Nanobody design against the endoribonuclease YbeY

YbeY is a bacterial endoribonuclease involved in ribosomal RNA maturation. The site considered here spans a helical stretch carrying L41, R44, L45, K48 and Y49, a strand surface that includes S33, F61, I63, E67, E69 and F71, and the loop residue R8.

Target sequence: MSLSITKRTKKPLPRLSFESMKNKVLGKKYNLSLVFSGDTLMKRLNKKYRKKDYAPNVLSFPIDKEEGEIFISTSVAERESKKFAMSYKSFIGYLFIHGMLHLKGHRHGSKMNRMERELLKSFRLS

Starting nanobody: DVQLQESGGGLVQAGGSLRLSCAASGSFFLFKVKGWWRQAPGKEREFVARITIAGRTTLADSVKGRFTISIDSAENTLALQMNRLKPEDTAVYYCFARSRSEYWGQGTQVTVSS

The two are predicted to dock like this:
């Protein structure tokens, strides 16, 4: 019933309240693993599970009821944050929220976009 | 098409150790879940240990503190280190891996004599 964070890259992680964010979205009982990864692993995972040959910014894997795993590429996130005029910290926060909402079963759409905006605001990331 | 092959089983005296290995025809590291189940004579197959794609491990209560699960990504193998073996650990040990589908090895016999 915890959040586990693994850093597999050299880029420093932003100072985010990851556990508070996880508890807000998924609840305290949900076991979440968050992995910060490089592009090579992200590309391999995307190809295996989504049949796409590029490194995505975030991937979510439901493992069991109340257990899931999120992978975020720090290098892709840094590049894309600049394209969207967002700070690296805010964009990582967005990707984390996005990944958790997918683990809850939400799909892309206006409802999910509203939830993302509200959560970003509540954690002062927008 | 994924093929799993166990190795490292055998006969060992109680208190001894064995290390099981499982090789996969694809990248083993990328499976969402991979691990070990076992089946003793006359019993149903039971969970032993698993490790997730992020590296989170879970072990059955009966083997906690004695068994360790790991992945060697360089050799693309899943390992089960079994220490302080007991006669109750005697079983056929099966490697499994899960992506969208579940894959099982053919099993390797572990026999622990008293």
């Amino acid at each position: 019933m915890s959040l586990s964070i693994t850093k597999r890259t050299k880029k420093p992680l932003p100072r985010l309240s990851f556990e508070s964010m996880k508890n807000k979205v998924l609840g305290k009982k949900y076991n979440l693993s968050l992995v910060f990864s490089g592009d090579t692993l992200m590309k391999r995972l995307n190809k295996k599970y989504r049949k796409k040959d590029y490194a995505p910014n975030v991937l979510s894997f439901p493992i069991d009821k109340e257990e899931g795993e999120i992978f975020i590429s720090t290098s892709v996130a840094e590049r894309e944050s600049k394209k969207f005029a967002m700070s690296y910290k805010s964009f990582i926060g967005y990707l984390f929220i996005h990944g958790m909402l997918h683990l809850k079963g939400h799909r892309h759409g206006s409802k999910m976009n509203r939830m993302e905006r509200e959560l970003l605001k509540s954690f002062r990331l927008s | 098409d994924v093929q799993l092959q166990e190795s490292g089983g055998g006969l060992v005296q109680a208190g001894g150790s064995l290390r099981l290995s499982c090789a996969a025809s694809g990248s083993f590291f990328l499976f969402k879940v991979k691990g070990w189940w076992r089946q003793a004579p006359g019993k149903e197959r039971e969970f032993v240990a698993r490790i997730t794609i992020a590296g989170r491990t879970t072990l059955a209560d009966s083997v906690k503190g004695r068994f360790t699960i790991s992945i060697d990504s360089a050799e693309n193998t899943l390992a089960l280190q079994m220490n302080r073996l007991k006669p109750e650990d005697t079983a056929v040990y099966y490697c499994f891996a899960r992506s969208r589908s579940e894959y099982w090895g053919q099993g390797t016999q572990v026999t622990v004599s008293s």

Every structure and every effect on binding described here is computed, not measured. Residues are numbered sequentially along each chain, with no antibody numbering scheme. Each step makes replacements in the nanobody and is compared with the parent, the best design so far.

At the start, CDR1 residues L30 and K32 lie against the target's helix, with K32 also reaching F61. In CDR2, I53 covers target L45 and F71, while R50, T52, A54 and R56 make polar contacts, largely with the target's acidic residues. CDR3 meets target Y49 and the backbone of I63.

The first step, R56W+R98E, is predicted to leave binding about the same, and the parent stays. Tryptophan gives up the arginine's salt bridge to target E67 and hydrogen bond to the L32 backbone, but still bonds to S33 and rests against S4. Binder E98 drops the bond to the target's I63 backbone, and binder R50 loses target D64. New packing of binder V33 and T52 against target I63 may compensate.

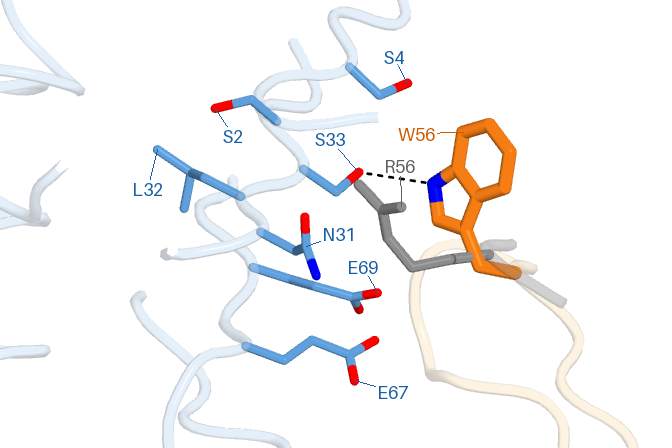
R56W near target S4, L32, S33 and E67, with the old side chain gray, the new one orange and target residues blue. Each close-up shows one of several predicted models, with close polar atoms joined by dashes; some don't hold up in repeat predictions, and the text doesn't count them.

K32W+R98T scores far below the parent, and the model cannot place the variant reliably. Binder K32 had lain against target Y49 and F61. Since R98 has just been replaced without net cost, the bulk of tryptophan at 32 is the likelier problem, though the pair does not prove it.

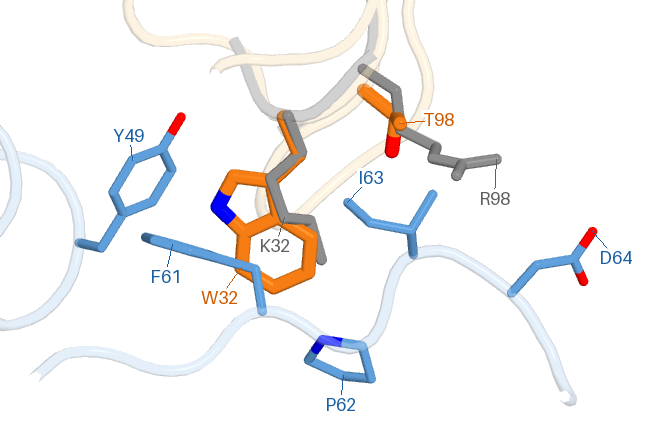
K32W+R98T with target Y49, F61, I63 and D64.

L30I+T52G is predicted to bind far worse and yields no trustworthy complex. In the parent, L30 nestles among target R44, L45 and K48, and T52 hydrogen-bonds to target E69. Isoleucine branches closer to the backbone and glycine has no hydroxyl, so either could unsettle the fit.

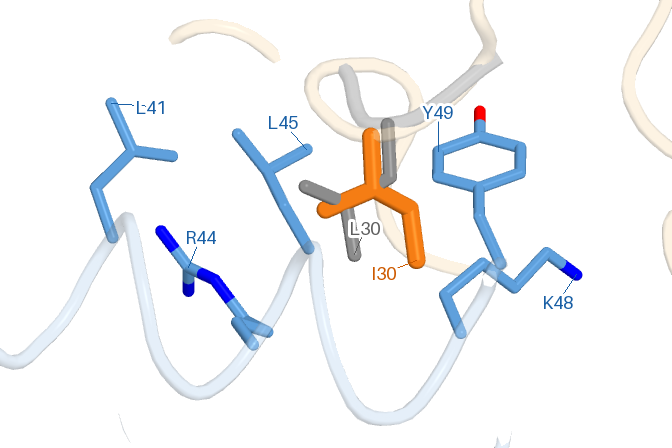
L30I with target R44, L45, K48 and Y49.

F29Y+F31Y+R50F underperforms in silico. Binder Y31 gains packing against target K48, while Y29 finds no lasting partner. Phenylalanine at 50 cannot form the arginine's salt bridges to target D64 and E67, and binder R56 also loses its bond to target S33. Removing a positive charge beside this acidic patch is a plausible cause.

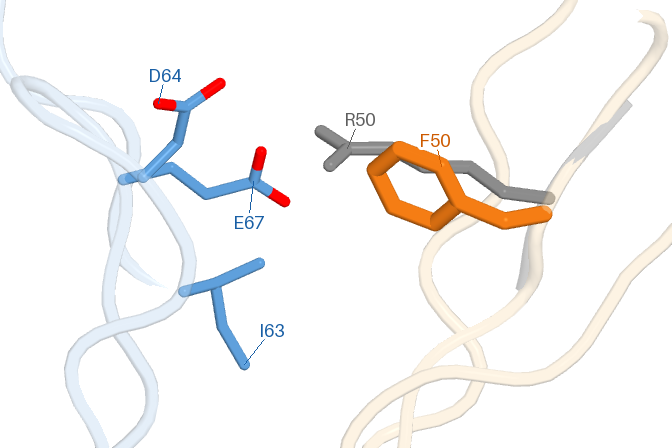
R50F with target I63, D64 and E67.

F29H+I53N is expected to reduce affinity sharply, with no dependable binding mode. Binder F29 only grazed target L41, whereas I53 covered target L45 and F71. A polar amide on that hydrophobic surface is the more probable liability.

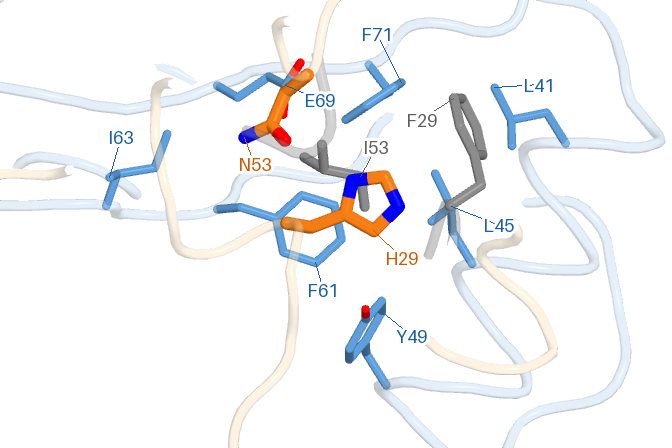
I53N+F29H with target L41, L45, F61 and F71.

S99D+R100T is predicted to bind far better and becomes the parent. Serine at 99 lay against target Y49 alone; aspartate keeps that contact, adds packing against K48 and forms a salt bridge with it. Threonine at 100 gives up the arginine's hydrogen bond to the target's Y49 backbone. The gain probably reflects charge complementarity, since an acid arrives and a positive charge leaves near the target lysine, but the two effects are not separated.

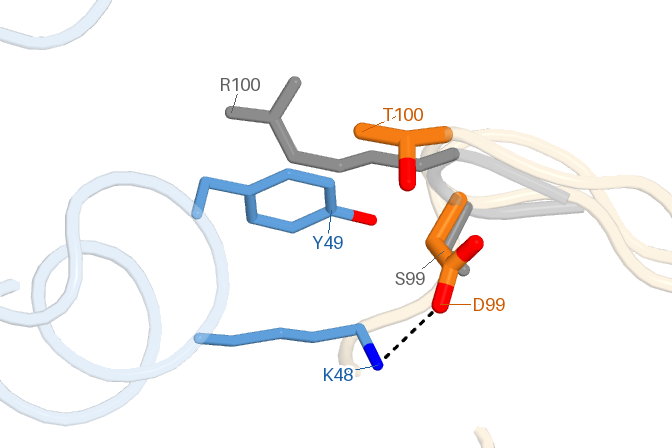
S99D+R100T with target K48 and Y49.

L30E+K32I+D99W is predicted to destabilize the complex severely. Binder E30 forms a salt bridge with target R44 but loses the leucine's contact with L45 and backbone bond to Y49. Binder I32 still lies on target Y49 and F61, though without its backbone bond, and W99 covers target K48 and Y49 with no charge pairing. The new salt bridge apparently cannot repay these losses.

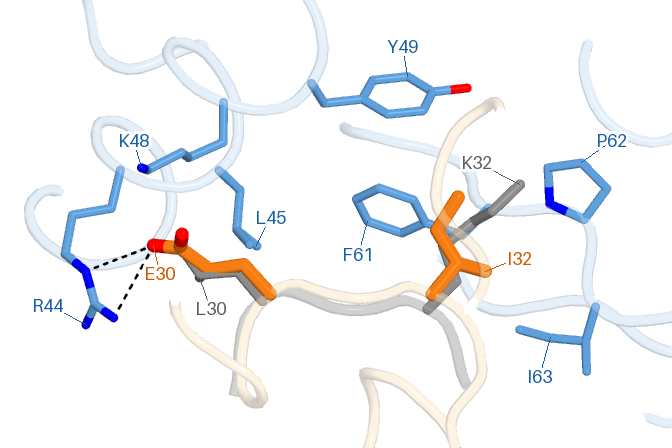
L30E+K32I with target R44, L45, K48, Y49 and F61.

F28I+F31M scores above the parent and is carried forward. Neither residue at 28 holds a stable contact with the target, and methionine at 31 only brushes target K48 and Y49, where phenylalanine had rested on K48. The contacts do not explain the gain.

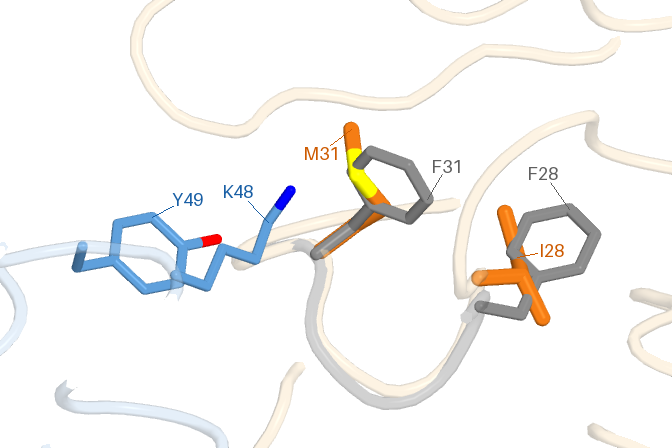
F31M+F28I with target K48 and Y49.

With M31D+A54R+R56Y, predicted binding falls far below the parent's, and the model settles on no clear arrangement. Binder M31 was peripheral, but A54 sat close against target E69, its backbone bonded to R8 and E69. Arginine may be too large there, and tyrosine at 56 also removes the charge that paired with target E67.

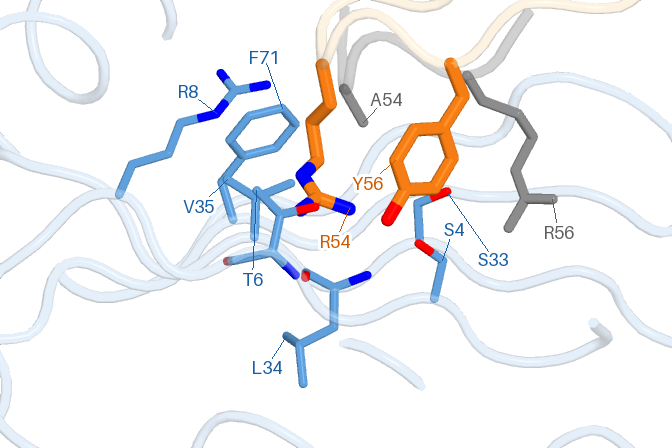
A54R+R56Y laid onto the earlier design's pose, with target S4, R8, S33, V35 and F71.

L30D+T52R+R56Y also underperforms badly in silico, leaving the placement uncertain. It puts a short acid where leucine met target L45, a long cation where threonine fitted against target E69, and a neutral ring in place of the arginine beside target E67. Any of these could be responsible.

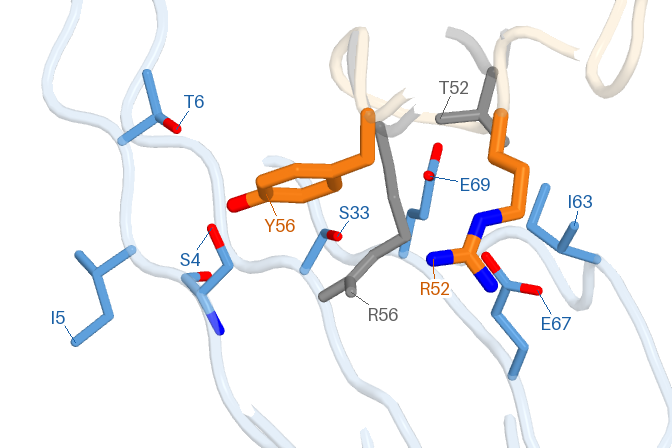
R56Y+T52R laid onto the earlier design's pose, with target S4, S33, E67 and E69.

L30F+T52S is predicted to bind much worse. Phenylalanine keeps the leucine's contacts and adds target L41, while serine keeps the hydrogen bond to target E69 but no longer packs against it. Elsewhere, binder F29 loses target L41, I53 loses target F61, and A54 loses its backbone bond to target R8. Modest changes in size seem able to disturb the neighbors in both loops.

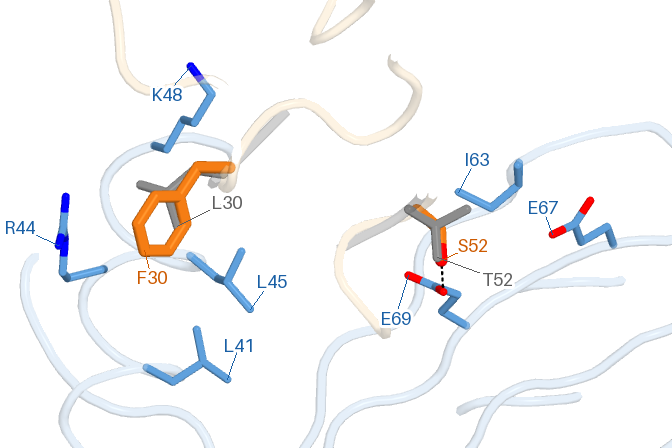
L30F+T52S with target L41, R44, L45, K48 and E69.

F29L+K32I scores level with the parent, which is retained. Isoleucine reproduces the lysine's packing on target Y49 and F61 and its backbone bond to Y49, suggesting that position 32 needs no charge. Binder L29 leaves target L41 and skims R44. Binder S27 gains a bond to target R44, while R56 loses its bond to the target's L32 backbone.

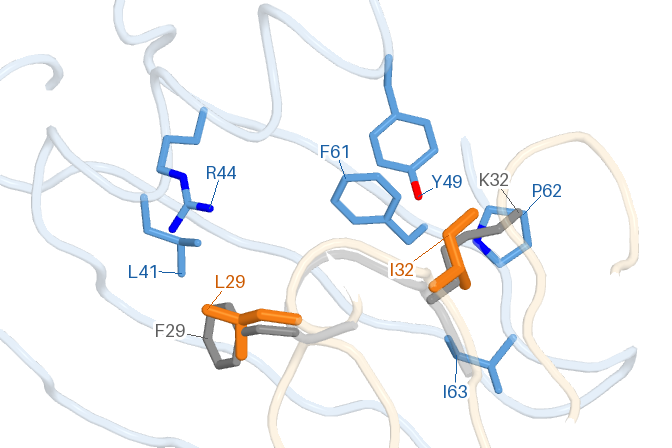
K32I+F29L with target L41, R44, Y49 and F61.

T52Y+R56Y is expected to reduce affinity greatly. Binder Y52 spreads over target S33, I63, E67 and E69, and its hydrogen bond moves from E69 to E67. Binder Y56 reaches target M1, S4 and S33 but forfeits the salt bridge to E67, and binder A54 slips off target E69 toward V35. The rings may displace CDR2 despite their broader contact.

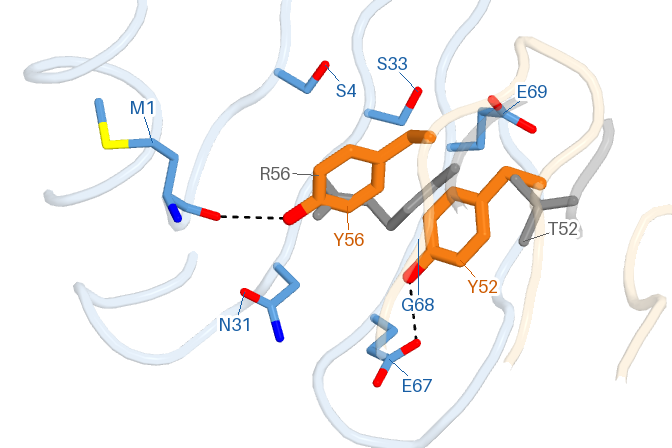
R56Y+T52Y with target M1, S4, S33, E67 and E69.

S27Q+L30V+R50N scores far below the parent. Position 27 remains at the fringe of target R44. The shorter valine at 30 holds target L45 and K48 but no longer reaches R44, and asparagine at 50 loses the salt bridges to target D64 and E67. Thinner packing and lost charge pairing could both contribute.

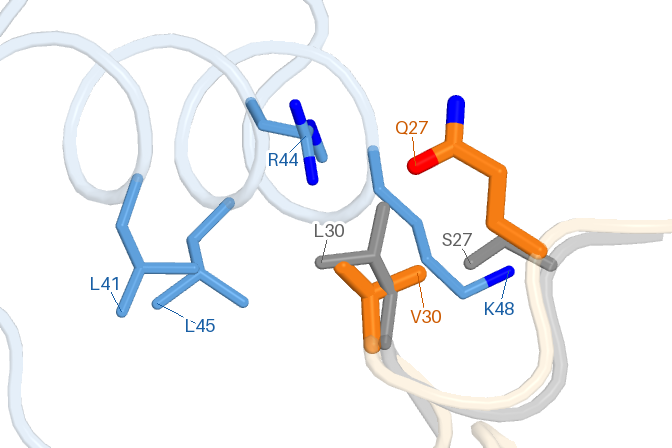
L30V+S27Q with target L41, R44, L45 and K48.

K32L+I53L+S101N outperforms the parent in silico and replaces it. Leucine at 32 keeps the packing on target Y49 and F61 without the backbone bond, leucine at 53 covers target L45, F61 and F71 as isoleucine did, and position 101 stays clear of the target. Binder R50 loses target D64, and T52 keeps only its hydrogen bond to target E69. The leucines may fit this hydrophobic surface better, but the contacts alone do not account for the gain.

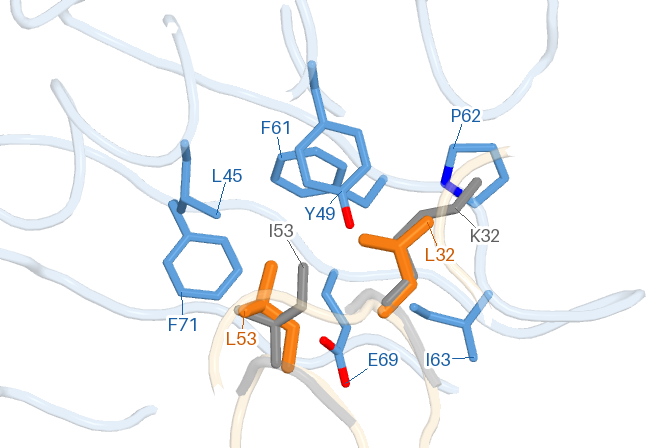
I53L+K32L with target L45, Y49, F61 and F71.

L30F+L32D+T52I is predicted to destabilize the complex strongly and is set aside. Binder F30 again reaches target L41 as F29 loses it. Aspartate at 32 restores the backbone bond to target Y49 but abandons F61, and isoleucine at 52 lies on target I63 and E69 with no hydroxyl to offer. A charge beside the aromatic rings and a nonpolar group against the glutamate are both likely costs.

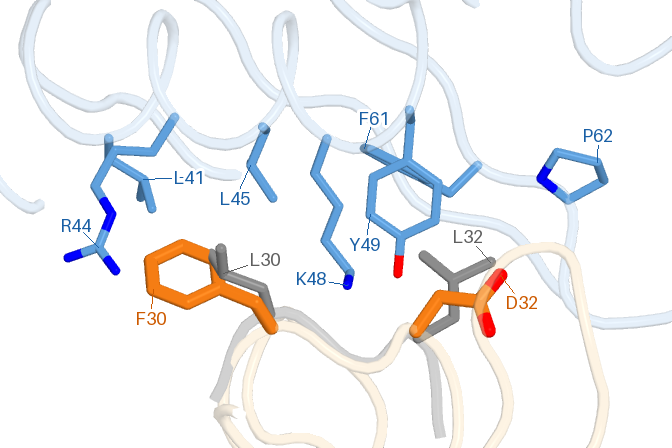
L30F+L32D with target L41, L45, K48, Y49 and F61.

The best design overall carries F28I+F31M+K32L+I53L+S99D+R100T+S101N. It is predicted to bind far better than the starting nanobody, and its modelled interface is confident.

Final nanobody: DVQLQESGGGLVQAGGSLRLSCAASGSIFLMLVKGWWRQAPGKEREFVARITLAGRTTLADSVKGRFTISIDSAENTLALQMNRLKPEDTAVYYCFARDTNEYWGQGTQVTVSS

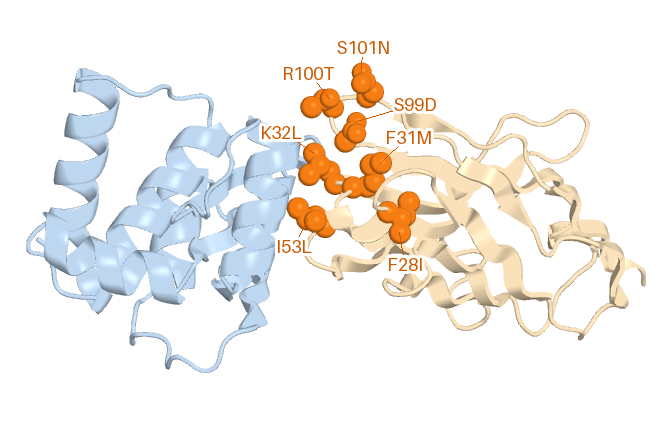
The final complex, with the target pale blue, the nanobody pale orange and side chains that differ from the start as orange spheres.

For this target, the predictions favor a hydrophobic center with matched charges on either side, although every replacement was tested in combination and individual roles remain inferences. The center is binder L30 against target R44, L45 and K48, an aliphatic residue at 32 against Y49 and F61, and another at 53 against L45, F61 and F71. Leucine fills all three in the best design, with isoleucine also tolerated at 32 and 53. On one side, aspartate at 99 pairs with target K48, and together with removal of binder R100 gives the largest predicted gain. On the other, binder R50 pairs with target E67, T52 offers a small hydroxyl-bearing side chain to E69, and A54 sits close, with its backbone bonded to R8 and E69.

The predictions argue against changing binder L30, R50 or T52, since every variant that does so scores below its parent. They also disfavor tryptophan or aspartate at 32, a polar residue at 53 and a large one at 54. Binder R56 and R98, which bond to target S33 and the I63 backbone, appear more negotiable, although tyrosine at 56 occurs only in variants that score far lower. Added bulk and extra contacts are not reliable signs of better predicted binding here, and the models prefer side chains that match the size and charge of the surface they meet.